# Antibody Fv design against a Methylobacterium RelE/ParE family toxin

Target sequence: MQIFALPRFSKDAAKAGVDDAVLASAVARAESGLIDAHLGLCLIKQRVPRPGQGRSGGFRTILFHKRNERAVFLYMFPKNVRANVTTGELDALRDFAAILAGLTDEAFDRLARQQGWKVVPDEHADKDLSQ

Starting Fv: VH: QVQLQESGPGLVKPSETLSLTCAVSGHSIFGIADDGWIRQPPGRGLEWIGSIGPSDSTDTNPSLKSRATISVDTSKNQFSLKLNSVTAADTAVYYCAREYLFIDSIYYWGQGTLVTVSS VL: DIQLTQSPSFLSASVGDRVTIICRASQGIGAYLAWYQQKPGKAPKLLIYAAFLLRSGVPSRFSGSGSGTEFTLTISSLQPEDFATYYCQQSYSEPYTFGQGTKVEIK

This is the structural model for those sequences.
């Protein structure tokens, strides 16, 4: 399972204290069928916990998710700021997701490399083997 | 559907302040986007003026940094440009623009409004 | 600042021709390049982003290629509605900058 985060997502995640282990856990839940919302065209919404002091809520993340293949974190927002993305935002996200879903493996890897997408380690695969 | 509409005076006198507002419809300013301004002098190319992001961070073209201010009014779902001390060189069509963060490109443009700086 | 230089600045072609426009960056920008089409009196429209990804609804005769410092926009079979000025734009580093434009005229 390859997991990526867009550069702007990575910057936002770092600012929010959301680390790679949290992101990998969100993908692992999606791989097991625990998906908070389906947005169409391989787009999903997943909750990630808010690190630090105990306010309710967390972040919503929007990611491209192709089961057993790839995940790409695209956008995150705090739960207490907004409940969801708008229709216009969703249309633009779906346009991008449709392009990602149609890429060959080579074109996808080229895009990820040339734009410097962050690779998120899949720690849960190793954790499962240790049990 | 996202729509961007520029508004403001079409004529500004030299040394005064150019002031434009962009109204965003179809969704909230605080979304998955940066909002900003681009200008095009008549018959010439495009120049990025600056943008404002979801955390109120602003980035301004260094060539305009001392004169340009971009701000947001979330209650009105609007963002604005003020350009001080204008000259004839500031005559241009001004576009408001929305860049989506996941593609790093301007996805929506306003229709543009011509601002003429003339005596 | 990253300078983008387009070639040619001006292009005259016939309907059905293959058209190629080049954009050169003054330093490496990966694939952080977009192409816009602007018709007279209208706002620019996004055609291609990430150097080679076609925006939904853009005809498949448009394609982009390149990375690093040299990029191309190709129109495989020019149509009458493709008469416009084309701009490249980098989003690698602020300030974001545009090429000077390539005006495409139909013979």
């Amino acid at each position: 399972m390859q997991i990526f985060a867009l550069p702007r997502f990575s910057k936002d995640a770092a600012k929010a204290g959301v680390d790679d282990a949290v992101l990998a856990s969100a993908v692992a839940r999606a791989e097991s069928g625990l998906i908070d919302a389906h947005l169409g065209l391989c787009l999903i919404k997943q909750r990630v916990p808010r690190p630090g002091q105990g306010r309710s809520g967390g972040f919503r993340t929007i990611l491209f998710h192709k089961r057993n293949e790839r995940a790409v974190f695209l956008y995150m927002f705090p739960k207490n700021v907004r409940a969801n993305v708008t229709t216009g935002e969703l249309d633009a996200l779906r346009d991008f997701a449709a392009i990602l879903a149609g890429l060959t493996d080579e074109a996808f890897d080229r895009l990820a490399r040339q734009q410097g997408w962050k690779v998120v380690p899949d720690e849960h695969a190793d954790k499962d083997l240790s049990q | 559907q996202v729509q961007l509409q520029e508004s403001g005076p079409g004529l500004v006198k030299p040394s005064e302040t150019l002031s434009l507002t962009c109204a965003v419809s179809g969704h909230s300013i605080f979304g998955i986007a940066d909002d900003g301004w681009i200008r095009q002098p008549p018959g010439r190319g495009l120049e990025w003026i600056g943008s404002i992001g979801p955390s109120d961070s602003t980035d301004t073209n260094p060539s305009l940094k001392s004169r340009a201010t971009i701000s947001v009014d979330t209650s009105k779902n609007q963002f604005s440009l003020k350009l001080n001390s204008v000259t004839a060189a500031d005559t241009a069509v001004y576009y408001c623009a929305r860049e989506y963060l996941f593609i790093d490109s301007i996805y929506y443009w306003g229709q543009g409004t011509l601002v003429t700086v003339s005596s | 600042d990253i300078q983008l230089t387009q070639s040619p600045s001006f292009l005259s072609a016939s309907v059905g021709d293959r058209v190629t426009i080049i954009c050169r960056a003054s330093q490496g920008i990966g694939a952080y390049l977009a192409w816009y089409q602007q018709k007279p009196g209208k706002a620019p429209k996004l055609l291609i982003y990430a150097a080679f990804l076609l925006r939904s609804g853009v005809p498949s005769r448009f394609s982009g290629s390149g990375s690093g410092t040299e990029f191309t926009l190709t129109i495989s079979s020019l149509q009458p509605e493709d008469f416009a000025t084309y701009y490249c734009q980098q989003s690698y580093s602020e300030p974001y900058t545009f090429g000077q434009g390539t005006k495409v005229e139909i013979k």

The target is a RelE/ParE family toxin from a type II toxin-antitoxin system. Its site centres on a helical stretch from Gly88 to Ile99, joined by Arg8, the strand residue Tyr75 and a later helix bearing Leu111, Gln114 and Gln115. The binder's heavy chain (HC) covers Arg8, Tyr75 and the start of the central stretch, while its light chain (LC) covers the far end and the later helix. Residues are numbered sequentially along each chain, without an antibody numbering scheme.

All structures and binding outcomes here are computed predictions, not measurements. Each step applies one or more swaps to the template, the best design so far, and is compared with it.

## HC CDR-H3 and the surrounding loops

Step 1 is HC p.Leu101Pro, and predicted binding is unchanged. Proline packs against target Arg8 as leucine does, and neighbouring HC Tyr100 gains contact with target Glu89. The loop evidently accommodates the ring without a clear benefit, so the starting design remains the template.

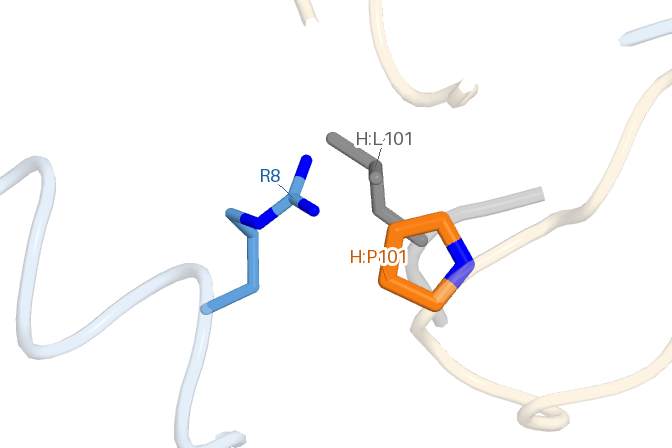
HC p.Leu101Pro beside target Arg8, with the old side chain in gray, the new one in orange and target residues in blue. These views use one predicted model apiece and draw its polar contacts as dashes; the text follows the consensus of the predictions, so the two can differ.

Step 2, HC p.Ser55Tyr + HC p.Tyr100Pro + LC p.Leu53Tyr, is predicted to destabilize the complex greatly. In the template, HC Ser55 only grazes target Lys15, HC Tyr100 rests on target Ala92, and LC Leu53 lies against target Ile99 and Leu111. The variant cannot be placed reliably on the target. Proline may distort CDR-H3, or tyrosine may crowd the leucine's hydrophobic niche, but the effects cannot be separated. All three swaps are dropped.

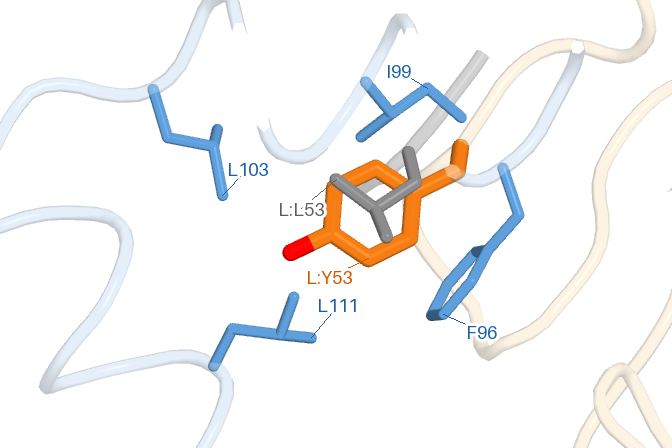
LC p.Leu53Tyr with target Phe96, Ile99, Leu103 and Leu111.

Step 3 combines HC p.Phe102Gly + HC p.Tyr108Pro + LC p.Leu53Ile. Predicted binding is sharply reduced, and again no dependable binding mode emerges. Glycine removes the ring that covers target Ala92, Leu93 and Phe96, a plausible cost. However, proline at HC 108, which has no lasting target contact, could disturb the loop's base, and isoleucine changes the shape presented to target Ile99 and Leu111. The template stands.

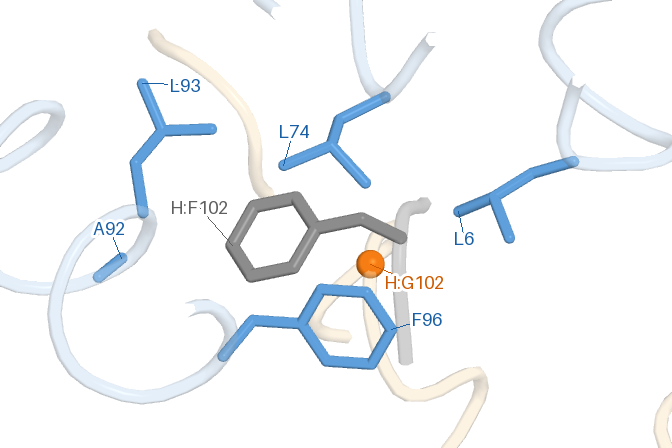
HC p.Phe102Gly with target Leu6, Leu74, Ala92, Leu93 and Phe96.

## HC CDR-H1 and LC CDR-L2

In step 4, HC p.Phe30Arg leaves predicted binding about the same. Phenylalanine just brushes target Arg82, and arginine makes only glancing contact with target Arg82, Thr86 and Glu89. Such a peripheral position probably cares little whether its side chain is aromatic or charged. The swap is not kept.

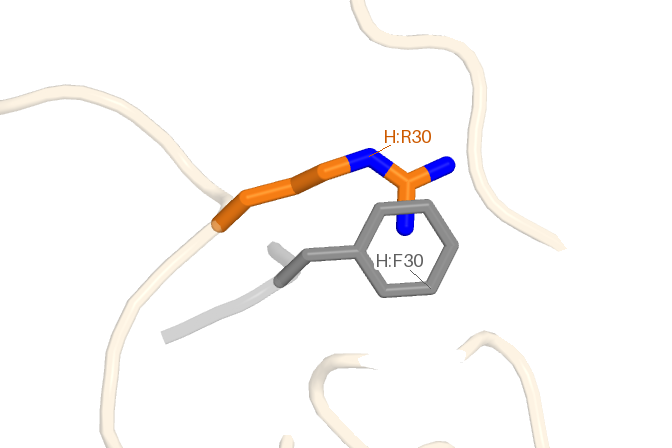
HC p.Phe30Arg, with no target residue near enough to be drawn.

Step 5, LC p.Phe52Arg, is expected to reduce affinity severely. The template's phenylalanine packs against target Arg110 and Leu111, whereas the arginine variant has no reliable placement. An aromatic ring suits both leucine and the hydrocarbon stem of arginine. Replacing it likely sacrifices that packing and brings two positive charges together. LC Phe52 stays.

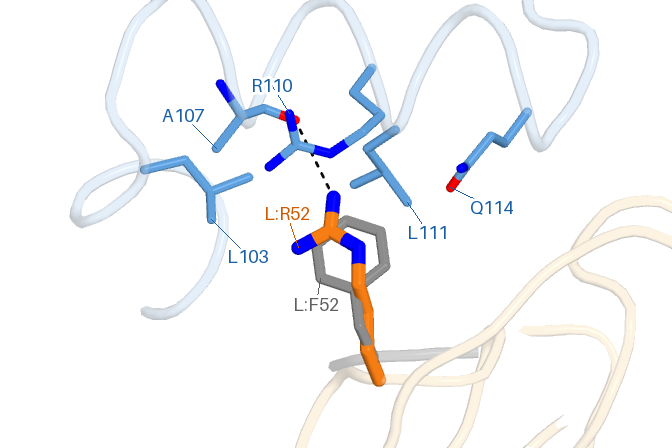
LC p.Phe52Arg with target Leu103, Ala107, Arg110, Leu111 and Gln114.

## The HC rim

With HC p.Tyr108Phe in step 6, predicted binding is unchanged. Neither ring maintains contact with the target, so the hydroxyl appears dispensable at the interface. The template keeps its tyrosine.

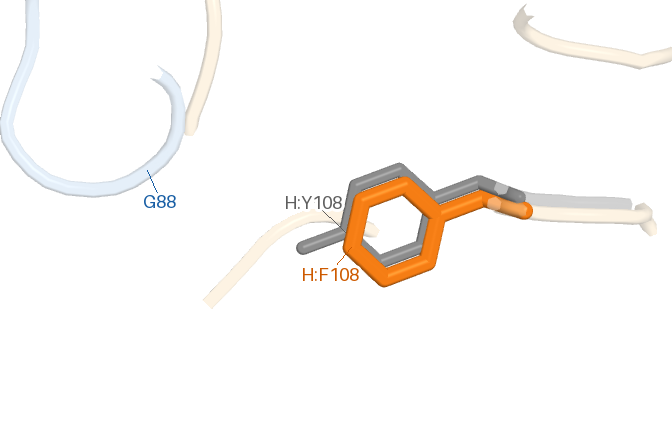
HC p.Tyr108Phe near target Gly88.

Step 7 introduces HC p.Gly26Pro + HC p.Phe30Ile + HC p.Ser55Gly, with no appreciable effect on predicted affinity. HC 26 stays clear of the target, HC Ile30 now packs against target Glu89, and HC Gly55 gives up a faint contact with target Lys15. These edge positions seem permissive, although small effects could cancel. None of the swaps is retained.

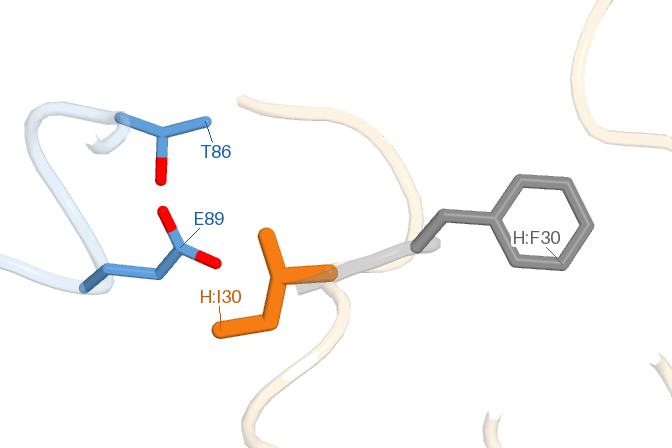
HC p.Phe30Ile with target Thr86 and Glu89, the old binder superimposed on the new pose.

Step 8, HC p.Tyr107Leu, is predicted neither to stabilize nor to destabilize the complex. Tyrosine's hydrogen bond to target Asp95 disappears, and leucine merely skims target Ala92. That bond may be worth little because water can satisfy both partners. The starting design is still the template.

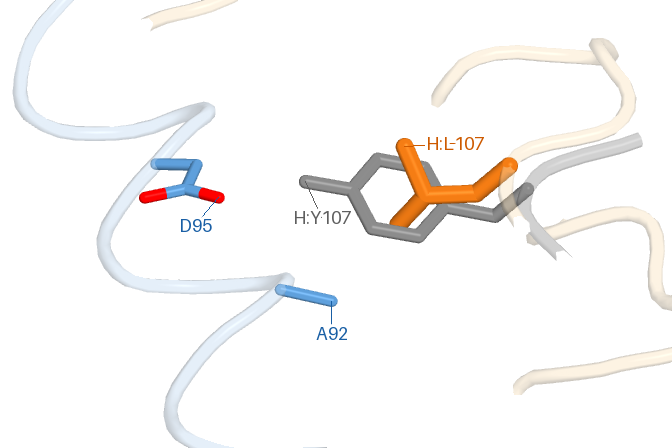
HC p.Tyr107Leu with target Ala92 and Asp95.

## The central helix and the glutamine pair

Step 9 is HC p.Phe30Arg + HC p.Phe102His + LC p.Ala31Ser, and predicted binding is improved. HC His102 preserves phenylalanine's packing on target Ala92, Leu93 and Phe96 while adding a hydrogen bond to the Ala92 backbone. LC Ser31 still lies against target Gln114, but exchanges alanine's backbone hydrogen bond to that residue for hydrogen bonding with target Gln115. HC Arg30 makes a backbone hydrogen bond to target Arg82.

Histidine and serine both add polar groups with little change in bulk, which may explain the gain. The arginine swap was neutral alone, but no individual swap can be credited here. All three enter the new template.

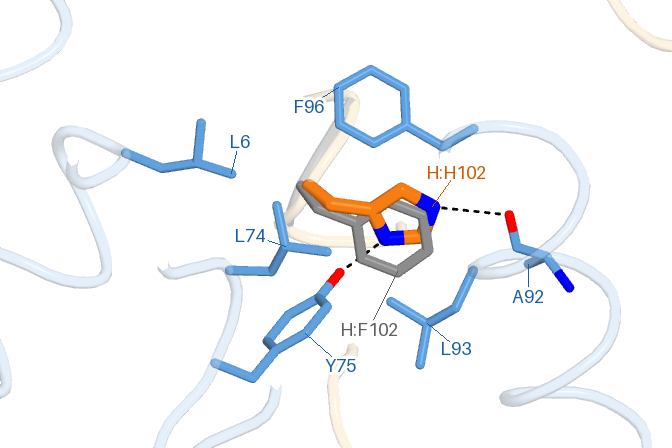
HC p.Phe102His with target Leu6, Leu74, Tyr75, Ala92, Leu93 and Phe96.

## The surface around target Tyr75 and Arg8

Step 10, HC p.His27Asn + HC p.Ile32Val + HC p.Gly53Gln, is expected to reduce affinity. HC Asn27 packs on and hydrogen-bonds to target Thr86, in place of histidine's packing on target Gly88 and Glu89. The shorter HC Val32 retains target Tyr75 and Glu89 but no longer reaches Leu93, and HC Gln53 scarcely meets target Arg8. Across the interface, LC Ser31 shifts its side-chain hydrogen bond from target Gln115 to Gln114. Thinner packing by CDR-H1 is one possible cause, and the set is discarded.

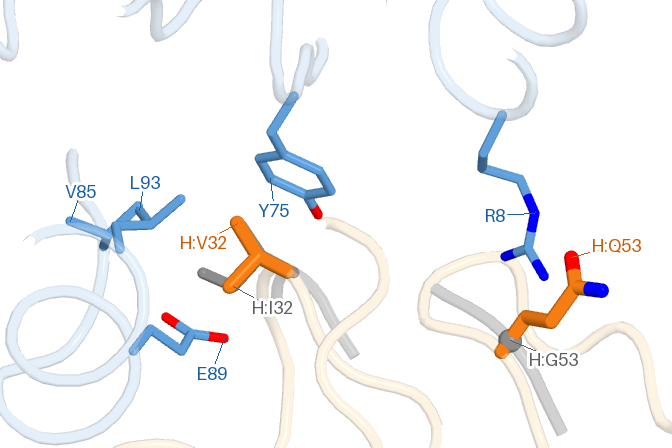
HC p.Ile32Val and HC p.Gly53Gln with target Arg8, Tyr75, Val85, Glu89 and Leu93.

Step 11 applies HC p.Leu101Pro to the current template, where it is predicted to stabilize the complex. Proline again keeps the packing on target Arg8. Elsewhere, HC His27 gains contact with target Thr86 and HC Ile103 loses contact with target Phe96, which does little to explain the result. Since the same swap was neutral in step 1, its value seems to depend on context: a stiffer backbone might help only once histidine follows it. HC Pro101 is carried forward.

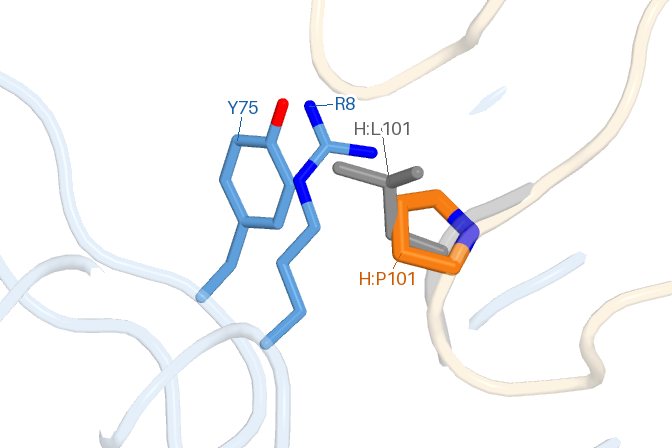
HC p.Leu101Pro with target Arg8 and Tyr75.

Predicted binding is unchanged by HC p.Ala33Gly in step 12. Alanine's marginal contact with target Glu89 vanishes, and target Thr86 trades packing with HC His27 for a backbone hydrogen bond from HC Gly26. The methyl group appears to contribute little, and the template is left as it is.

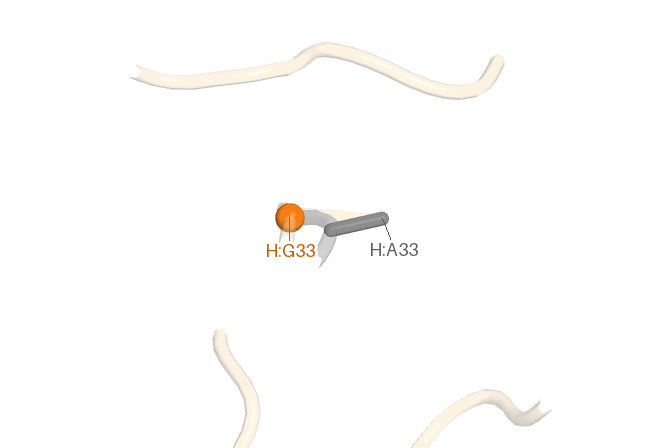
HC p.Ala33Gly, with no target residue within drawing range.

Step 13, HC p.Ile32Leu, is expected to enhance affinity. Leucine keeps the packing on target Tyr75 and Glu89 and the backbone hydrogen bond to Glu89, but reaches target Phe77 instead of Leu93. Target Tyr75 also loses its hydrogen bond with HC Gly31 and now packs against and hydrogen-bonds with HC His102. The two isomers are the same size, so shape is the likely cause: branching farther from the backbone may fit this aromatic surface better. This variant becomes the template.

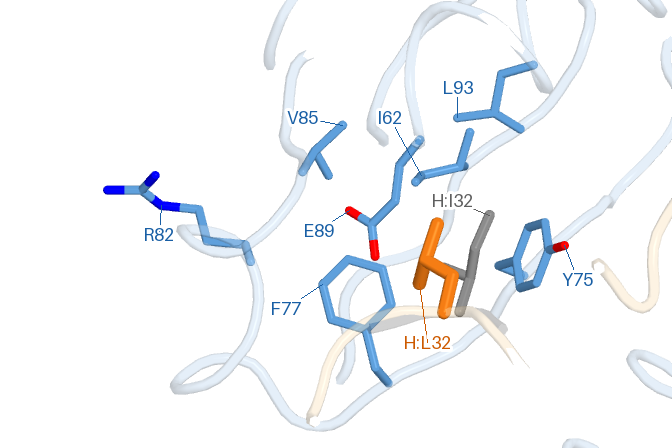
HC p.Ile32Leu with target Ile62, Tyr75, Phe77, Arg82, Val85, Glu89 and Leu93.

## CDR-H3 and the surface around target Asp95

In step 14, HC p.Pro101Leu + HC p.Tyr107Asp + LC p.Arg55Gln greatly reduces predicted binding. HC Leu101 packs on target Arg8 and Tyr75 just as proline does. HC Asp107 loses tyrosine's packing on target Ala92 and Asp95 and its hydrogen bond to Asp95, while LC Gln55 loses arginine's slight contact with that aspartate. HC Leu32 picks up target Leu93, but HC Val2 leaves target Gly88 and HC His27 no longer hydrogen-bonds to target Thr86.

Leucine was tolerated at HC 107, so the lost bond to Asp95 is an unlikely sole cause. Adding a negative charge and removing a positive one near target Asp95 may matter more, alongside the loss of the proline. The swaps are rejected.

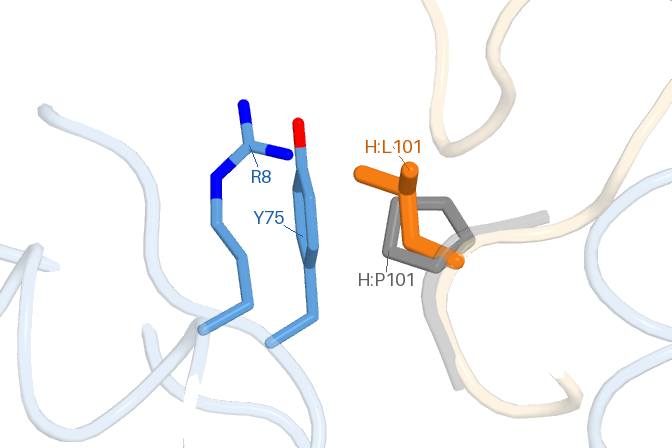
HC p.Pro101Leu with target Arg8 and Tyr75.

## The complete interface

The best design is that of step 13, carrying HC p.Phe30Arg + HC p.Ile32Leu + HC p.Leu101Pro + HC p.Phe102His + LC p.Ala31Ser. Its predicted binding is much improved over the start, and its interface is modelled with confidence.

Final Fv: VH: QVQLQESGPGLVKPSETLSLTCAVSGHSIRGLADDGWIRQPPGRGLEWIGSIGPSDSTDTNPSLKSRATISVDTSKNQFSLKLNSVTAADTAVYYCAREYPHIDSIYYWGQGTLVTVSS VL: DIQLTQSPSFLSASVGDRVTIICRASQGIGSYLAWYQQKPGKAPKLLIYAAFLLRSGVPSRFSGSGSGTEFTLTISSLQPEDFATYYCQQSYSEPYTFGQGTKVEIK

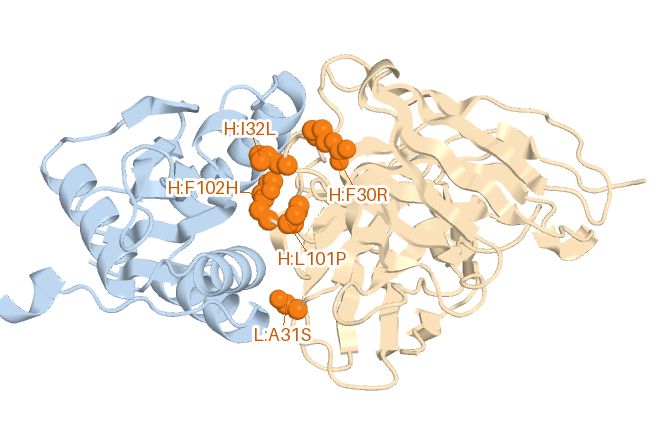
The whole final complex, with the target in pale blue, the binder in pale orange and side chains that differ from the start as orange spheres.

The predictions favor a core of close packing supported by hydrogen bonds. At HC 32, leucine suits target Tyr75 and Phe77. At HC 102, a ring covers target Ala92, Leu93 and Phe96, with histidine also offering polar contacts and proline preferred just before it. On the LC, the favored design presents hydrophobic Tyr49, Phe52 and Leu53 to target Phe96, Ile99 and Leu111, and polar Ser31 and Tyr32 to target Gln114 and Gln115. HC Asp34 forms a salt bridge with target Arg8, although its contribution is untested.

HC 30 is permissive, and modest changes at HC 33 and 108 are neutral. The clearest thing to avoid is arginine at LC 52. Less certainly, because these swaps come in combinations, the predictions disfavor stripping the ring from HC 102, shortening HC 32, placing proline at HC 100 or 108, altering LC Leu53, and making the binder more negative near target Asp95.